The binder, a nanobody, covers a mostly hydrophobic patch of strands and loops on the molybdopterin synthase sulfur carrier subunit from Psychrobacter, together with that protein's C-terminal tail. All structures and binding effects described here come from computational prediction, and none has been measured.

Target sequence: MSITDATMDINILYFAGLADEAKCHEEKVTVRQSLSLTGLYEHLSQKHRFSRPQSQLRVAVNDYFVKWNEAIYDGDNVVFILPVAGG

Starting nanobody: QVQLQESGGGLVQAGGSLRLSCAASGSVSHIRMVDWDRQAPGKQRELVATILDSGRGFYADSVKGRFTISRDNAKNTVYLQMNSLKPEDTAVYYCNARIWDRYGELGDYWGQGTQVTVSS

Predicted structure:
């Protein structure tokens, strides 16, 4: 009998243009525990057809900006932020 | 049209506090978001804090628990309260804002920078 792959629930908060494209301000997703922040964004971008590549965004976990290779854990709040351009 | 004015920088001893202000004036309808960046000599520009129109703030790990970003929508002003300052916080601080003007146009605006110097 197989053990189900370990999963985690991630809370996504959408602001500005990403909220418009997602047609919601927040979303809970269940993903494999090994999924990276990059992989998470790719999944959500395909689901919602986001117009922004990852390279234009900053990511925050639990109110703090992190590198895209930061580990995420069950219950984390993840936010994608488009910084003010040109800076 | 729209102008940003930064203020509040200066020289302060380690452990001290400063409050930076980023005031938007002119044809401002609504500040959608403000970033505070900083750049120390010889270093890359670093995002320090962001505030969204909801009032929700986000911070660099390097300023965790010491800096607080806030906004006063009636004054079209965003503040960065900097407590427990360290010499490593020495930098030019820039506010950058995404603003809806009164004509329905969304634009990006950048401040000139204000020097913060923290002496040991």
């Amino acid at each position: 009998m197989s053990i189900t792959d370990a999963t985690m629930d991630i809370n996504i908060l959408y602001f500005a243009g990403l909220a418009d494209e997602a047609k919601c301000h927040e979303e809970k997703v269940t993903v494999r525990q090994s999924l990276s922040l990059t992989g998470l964004y790719e999944h959500l971008s395909q689901k919602h057809r986001f117009s922004r590549p990852q390279s234009q965004l900053r990511v925050a976990v639990n109110d703090y900006f992190v590198k895209w290779n930061e580990a995420i854990y069950d219950g984390d709040n993840v936010v994608f932020i488009l910084p003010v351009a040109g800076g | 049209q729209v102008q940003l004015q930064e203020s509040g920088g200066g020289l302060v001893q380690a452990g001290g506090s400063l409050r930076l202000s980023c005031a938007a004036s002119g044809s401002v309808s609504h500040i959608r978001m403000v970033d505070w960046d900083r750049q120390a000599p010889g270093k890359q520009r670093e995002l320090v804090a962001t505030i969204l129109d909801s009032g929700r703030g986000f911070y660099a790990d390097s300023v965790k628990g010491r800096f607080t970003i806030s906004r006063d929508n009636a004054k079209n002003t965003v503040y960065l309260q900097m407590n427990s300052l360290k010499p490593e916080d020495t930098a030019v601080y820039y506010c950058n804002a995404r603003i809806w003007d009164r004509y329905g146009e969304l634009g990006d605006y950048w401040g000139q920078g204000t020097q913060v110097t923290v002496s040991s």

Residues are numbered sequentially along each chain, not by an antibody scheme. At the start, the binder's CDR2 lies against target Phe15, Asp63 to Phe65 and nearby strands, while CDR1, CDR3 and framework Trp110 meet the target's tail, Leu82 to Gly87.

## Round 1

The first variant is p.Asp53Glu + p.Gly57Ala + p.Phe58Leu, all in CDR2. Binder Asp53 has no steady contact, Gly57 grazes target Asp63, and Phe58 rests on target Ala60, Asp63, Phe65, Val79 and Ile81. The variant is predicted to bind better and becomes the best design so far.

Leu58 covers the same patch, suggesting that an aromatic ring is unnecessary there, while Glu53 and Ala57 add no contacts. Binder Arg56 now reaches target Leu13, and binder Trp110 trades its contacts with target Ala85 and Gly86 for a hydrogen bond to the Val84 backbone. No single replacement can be credited.

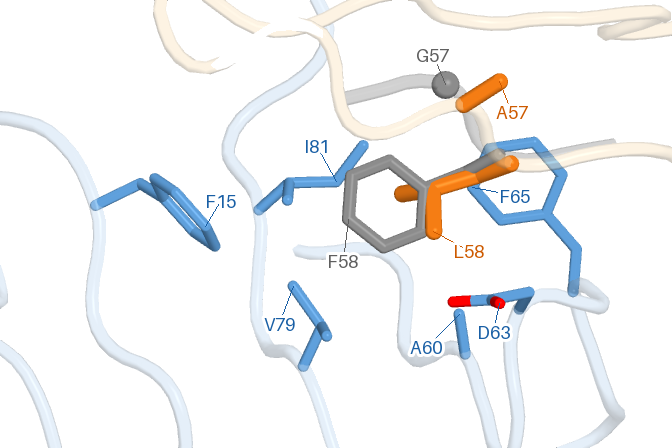
Binder replacements p.Phe58Leu + p.Gly57Ala, with old side chains in gray and new in orange, beside target Phe15, Ala60, Asp63, Phe65, Val79 and Ile81 in blue. Dashes in these pictures mark polar contacts in a single prediction; the description keeps to bonds found in a majority of the models.

## Round 2

In p.Arg56Lys + p.Asn96Leu, the original CDR2 arginine touches target Leu13 and forms a salt bridge with Asp63, and the CDR3 asparagine lies against target Val84 and Ala85. Predicted binding is essentially unchanged, and neither replacement is kept.

Lys56 preserves the salt bridge and touches target Phe15 instead of Leu13. Leu96 retains only target Val84, and binder Trp110 loses its hydrogen bond. Conserving the positive charge probably helps keep the overall effect small.

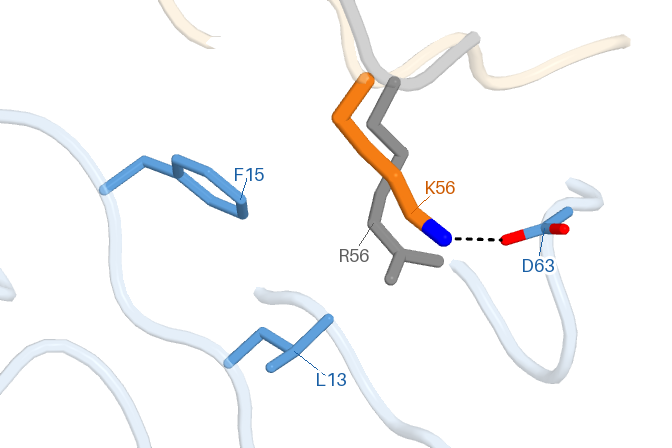
Binder p.Arg56Lys beside target Leu13, Phe15 and Asp63.

## Round 3

Next comes p.Asp35Val + p.Ala97Trp + p.Asp108Leu. All three positions meet target Val84: CDR1 Asp35 touches it and hydrogen-bonds to its backbone, while in CDR3 Ala97 brushes it and Asp108 rests against it. Predicted binding is greatly reduced, and the variant is discarded.

The nanobody can no longer be placed reliably on the target. Valine's side chain cannot supply the hydrogen bond, and tryptophan may crowd the tail, but these effects are not separated.

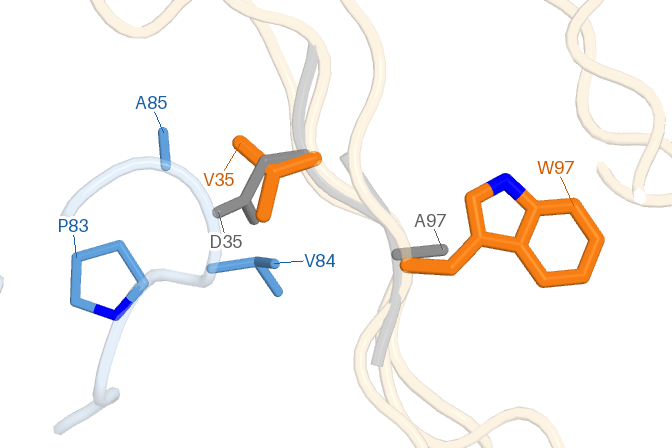
Binder p.Asp35Val + p.Ala97Trp, overlaid on the earlier design's pose, with target Pro83, Val84 and Ala85.

## Round 4

The pair p.Arg56Asn + p.Arg98Gly replaces the partner of target Asp63 and a CDR3 arginine that touches target Val84 and hydrogen-bonds to the backbone of Leu82 and Pro83. This variant is a poorer predicted binder and is set aside.

Asn56 only skims target Leu13 and Phe15, and Gly98 scarcely reaches target Val84. The pose shifts, separating binder Arg32 from target Ala16 and binder Asp35 from target Val84. Removing the salt bridge and the tail hydrogen bonds together probably loosens both parts of the interface.

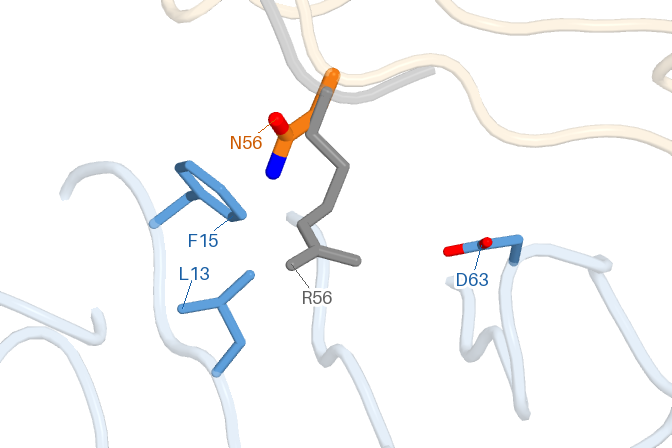
Binder p.Arg56Asn near target Leu13, Phe15 and Asp63.

## Round 5

With p.Asp35Asn + p.Arg56Ser, neutral polar residues replace the aspartate bonded to the target's Val84 backbone and the arginine paired with target Asp63. The design is predicted to bind far worse and is dropped.

No dependable pose emerges. Serine cannot form the salt bridge, and asparagine, although similar in shape to aspartate, is generally a weaker hydrogen-bond acceptor. Either change could contribute.

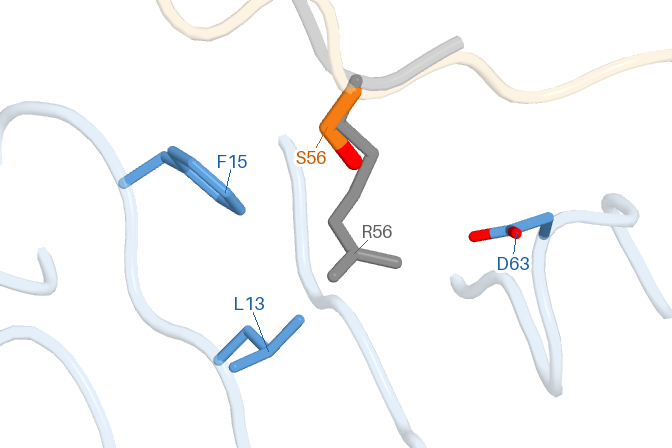
Binder p.Arg56Ser, superimposed on the earlier design's pose, with target Leu13, Phe15 and Asp63.

## Round 6

This round tests p.Arg32Lys + p.Arg56Ile. CDR1 Arg32 lies against target Ala16, and binder Arg56 engages target Leu13 and Asp63. Predicted binding is reduced, so the round 1 design stands.

Lys32 makes no lasting contact, Ile56 merely grazes target Leu13 and Phe15, and binder Trp110 loses its hydrogen bond. The missing salt bridge is a plausible cause, since each uncharged residue tried at position 56 accompanies a decline, though always alongside another replacement.

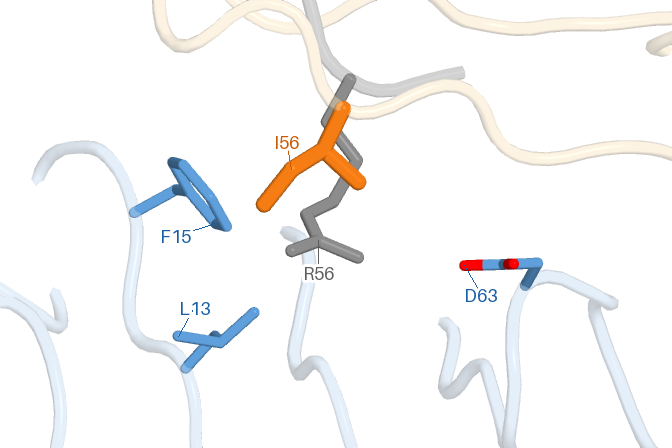
Binder p.Arg56Ile next to target Leu13, Phe15 and Asp63.

## Round 7

Two aromatic rings enter CDR2 with p.Thr50Phe + p.Leu58Phe. Binder Thr50 lightly touches target Phe65 and Ile81, both part of the patch under binder Leu58. The result is a much poorer predicted binder and is not retained.

Its position on the target is uncertain. The starting design accommodates Phe58, so the likelier problem is the bulk of Phe50, alone or in competition with the other ring.

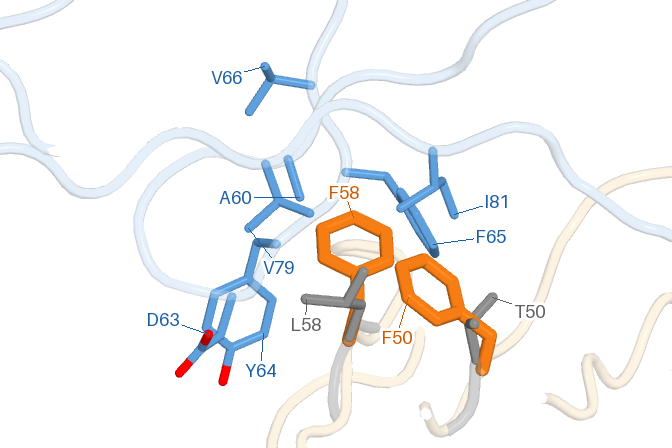
Binder p.Leu58Phe + p.Thr50Phe, overlaid on the earlier design's pose, with target residues including Ala60, Phe65, Val79 and Ile81.

## Round 8

The replacements p.Leu52Pro + p.Leu58Val alter two CDR2 leucines, the first against target Phe15 and the second on the patch around target Phe65 and Val79. Predicted binding is sharply reduced, and both leucines stay.

The prediction settles on no reliable arrangement. Proline may distort the CDR2 backbone, and the shorter valine may cover the hydrophobic patch incompletely.

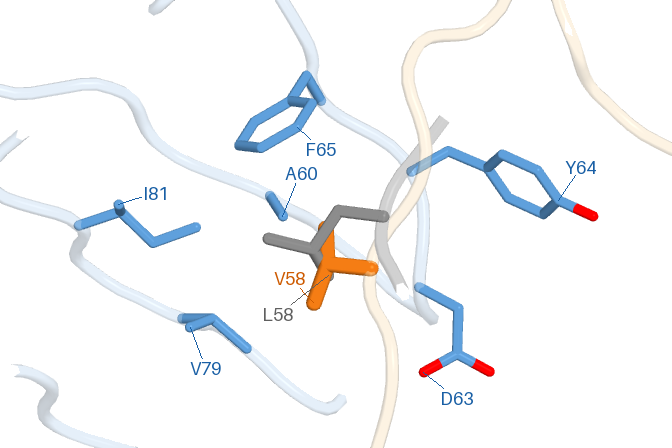
Binder p.Leu58Val with target Ala60, Asp63, Tyr64, Phe65, Val79 and Ile81.

## Round 9

In p.Arg32Glu + p.Arg56Lys, the residue against target Ala16 reverses its charge, while the one contacting target Leu13 and Asp63 stays positive. Predicted binding is improved, making this the best design so far.

Glu32 only brushes target Ala16, but Lys56 keeps the salt bridge and touches both target Leu13 and Phe15. Binder Asp108 gains a hydrogen bond to the target's Ala85 backbone, and binder Trp110 reaches target Gly86 while losing its bond to Val84. Lys56 brings no net gain in round 2, so either Glu32 matters here or Leu96 masks a benefit there.

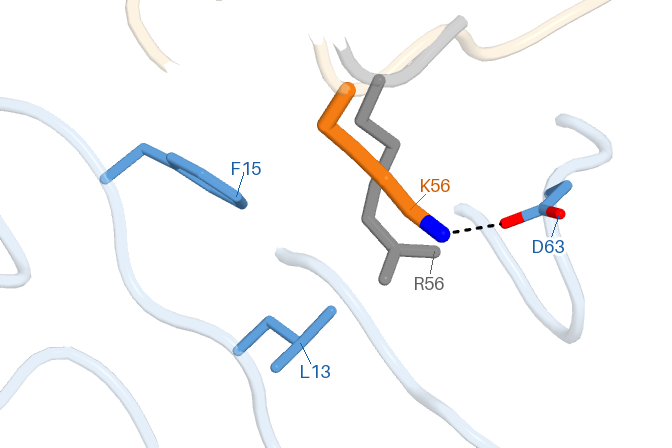
Binder p.Arg56Lys alongside target Leu13, Phe15 and Asp63.

## Round 10

The next combination is p.Ser54Ala + p.Tyr59Asp + p.Asp108Tyr. In CDR2, Ser54 grazes target Phe15, and Tyr59 lies against target Tyr64 while pairing its backbone with those of Asp63 and Phe65. Binder Asp108 touches target Val84 and bonds to Ala85. The variant is predicted to bind much worse and is discarded.

No trustworthy pose is available. Asp59 would give up aromatic packing and bring negative charge near target Asp63, although the loss of binder Asp108 could also matter.

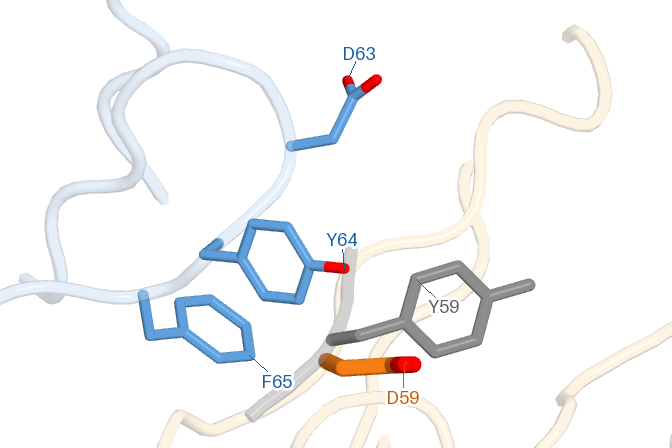
Binder p.Tyr59Asp with target Asp63, Tyr64 and Phe65.

## Round 11

The pair p.Asp35Ala + p.Ala97Lys changes the aspartate bonded to the target's Val84 backbone and the alanine that skims the same residue. This design is a far poorer predicted binder and is not kept.

Ala35 loses the hydrogen bond, and Lys97 finds no steady partner. Contacts rearrange elsewhere: binder Ile31 and Met33 reach target Phe15, for example, while binder Asn96 leaves target Val84. Every variant lacking Asp35 fares much worse in the predictions, suggesting that it anchors the tail, although it is never replaced alone.

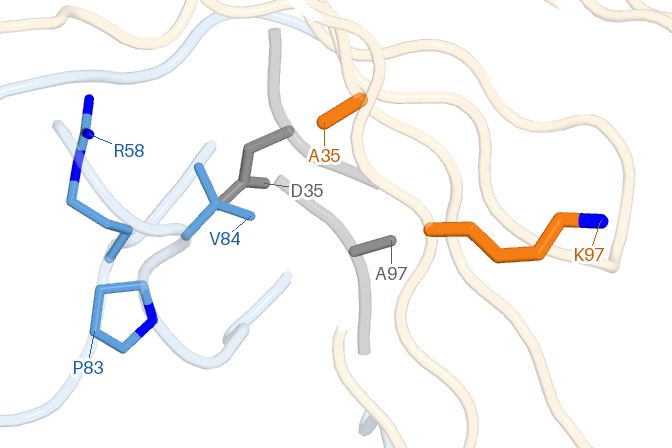
Binder p.Asp35Ala + p.Ala97Lys near target Arg58, Pro83 and Val84.

## Round 12

With p.Leu52Trp + p.Tyr59His, the changes fall on a leucine now touching target Phe15 and Ile81 and on the tyrosine running alongside target Asp63 to Phe65. Predicted binding is greatly reduced, and the round 9 design stands.

The complex cannot be modelled with confidence. Tryptophan may be too large for the leucine's space, and histidine offers target Tyr64 a smaller, more polar ring.

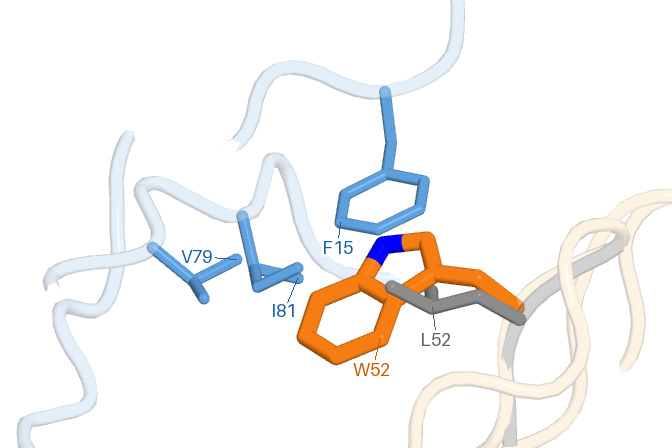
Binder p.Leu52Trp, superimposed on the earlier design's pose, with target Phe15, Val79 and Ile81.

## Round 13

This round introduces p.Leu52Val + p.Ala57Arg + p.Arg98Phe. Binder Leu52 contacts target Phe15 and Ile81, Ala57 brushes target Asp63, and Arg98 hydrogen-bonds to the tail backbone. The variant is predicted to bind far worse and is dropped.

Val52 keeps only target Phe15, and Arg57 forms no salt bridge with target Asp63. Phe98 touches target Val84 but lacks the arginine's hydrogen bonds, and binder Asp35 and Asp108 lose theirs too. Hydrophobic contact seems a poor substitute for polar recognition of the tail.

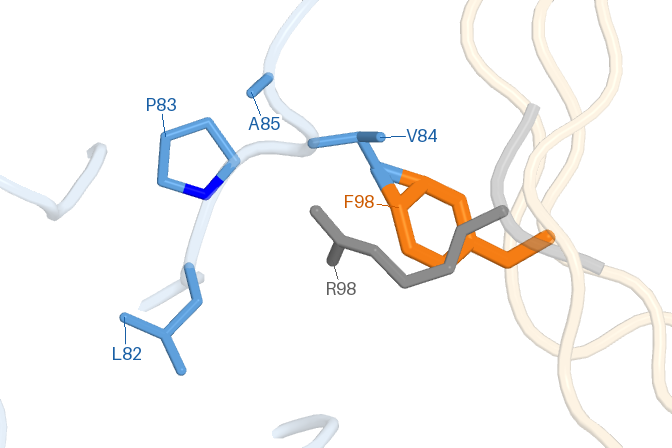
Binder p.Arg98Phe beside target Leu82, Pro83, Val84 and Ala85.

## Round 14

The replacements p.Thr50Ser + p.Ser54Thr remove a methyl group from one CDR2 residue, now resting on target Phe65, and add one to another, which grazes target Phe15. The result is a better predicted binder and becomes the best design so far.

Thr54 sits more fully against target Phe15, while Ser50 only skims target Phe65 and Ile81. Binder Arg98 adds packing against target Leu82, and binder Asp108 loses its hydrogen bond. The extra methyl near the aromatic ring may explain the gain, but its effect is not isolated.

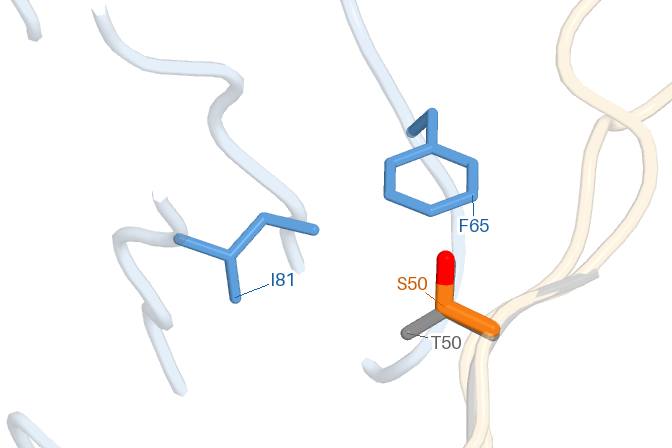
Binder p.Thr50Ser with target Phe65 and Ile81.

## Round 15

In CDR3, p.Tyr103Arg + p.Gly107Asn changes two residues that have no steady target contact. Predicted binding is improved, and both replacements are carried forward.

Neither new residue makes a lasting contact, although binder Trp110 regains a hydrogen bond to the target's Ala85 backbone. An indirect effect on loop shape is possible, but the contacts do not establish a cause.

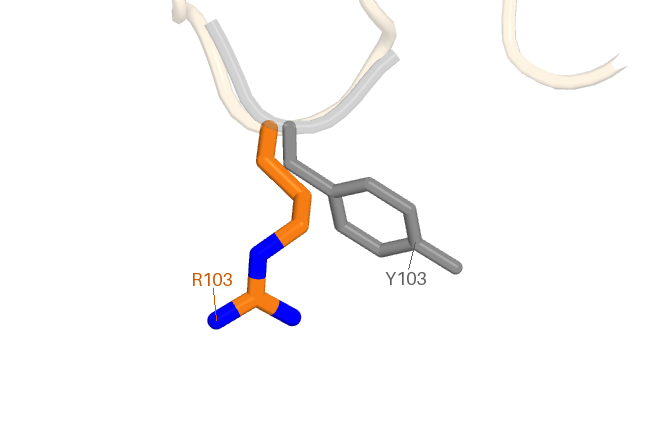
Binder p.Tyr103Arg, with no target residue close enough to be drawn.

## Round 16

The combination p.Glu53Tyr + p.Ala57Ser + p.Leu58Gly returns to CDR2. Binder Glu53 now touches target Phe15 and hydrogen-bonds to the Ala16 backbone, Ala57 grazes target Asp63, and Leu58 covers the hydrophobic patch. Predicted binding is much reduced, and the variant is set aside.

No convincing pose results. Glycine would leave the patch uncovered and make the backbone more flexible, while Tyr53 may forfeit the glutamate's hydrogen bond.

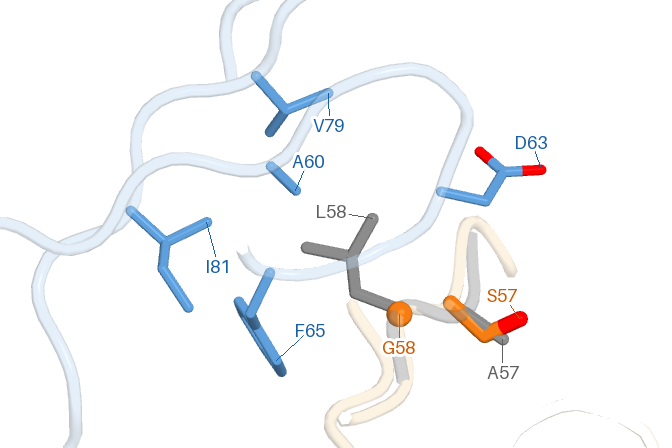
Binder p.Leu58Gly + p.Ala57Ser, overlaid on the earlier design's pose, with target Ala60, Asp63, Phe65, Val79 and Ile81.

## The resulting design

The best design overall comes from round 15 and carries p.Arg32Glu + p.Thr50Ser + p.Asp53Glu + p.Ser54Thr + p.Arg56Lys + p.Gly57Ala + p.Phe58Leu + p.Tyr103Arg + p.Gly107Asn. It is predicted to bind far better than the starting nanobody, with a confidently modelled interface.

Final nanobody: QVQLQESGGGLVQAGGSLRLSCAASGSVSHIEMVDWDRQAPGKQRELVASILETGKALYADSVKGRFTISRDNAKNTVYLQMNSLKPEDTAVYYCNARIWDRRGELNDYWGQGTQVTVSS

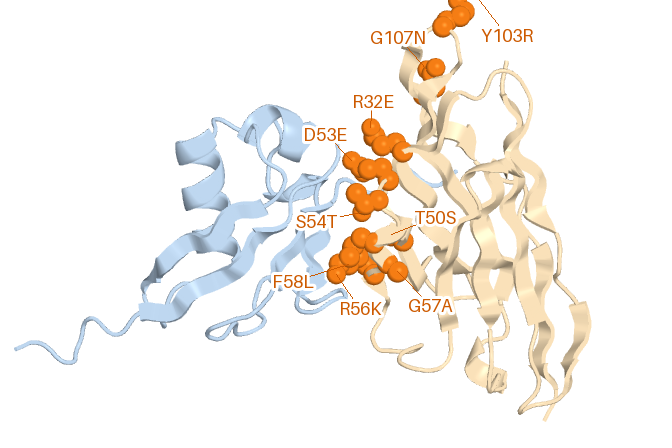
The whole final complex, with the target in pale blue, the binder in pale orange and side chains that differ from the start as orange spheres.

Because replacements always come in groups, the preferences of individual positions are inferred. Along the target's tail, the predictions favor side chains that hydrogen-bond to backbone: binder Asp35 to target Val84, Arg98 to target Leu82 and Pro83, and Trp110, which is never varied, to target Ala85.

On the target's body, they favor a positive side chain at binder position 56 opposite target Asp63, leucines at 52 and 58 over the hydrophobic surface, and Tyr59 against target Tyr64. A small residue suits binder position 50, and Glu53 and Thr54 fit beside target Phe15.

The predictions argue against removing the tail's hydrogen-bond partners or the charge at binder position 56. They also disfavor variants with bulky rings at 50 or 52, large residues at 97, anything smaller than leucine at 52 or 58, or a smaller polar residue in place of Tyr59.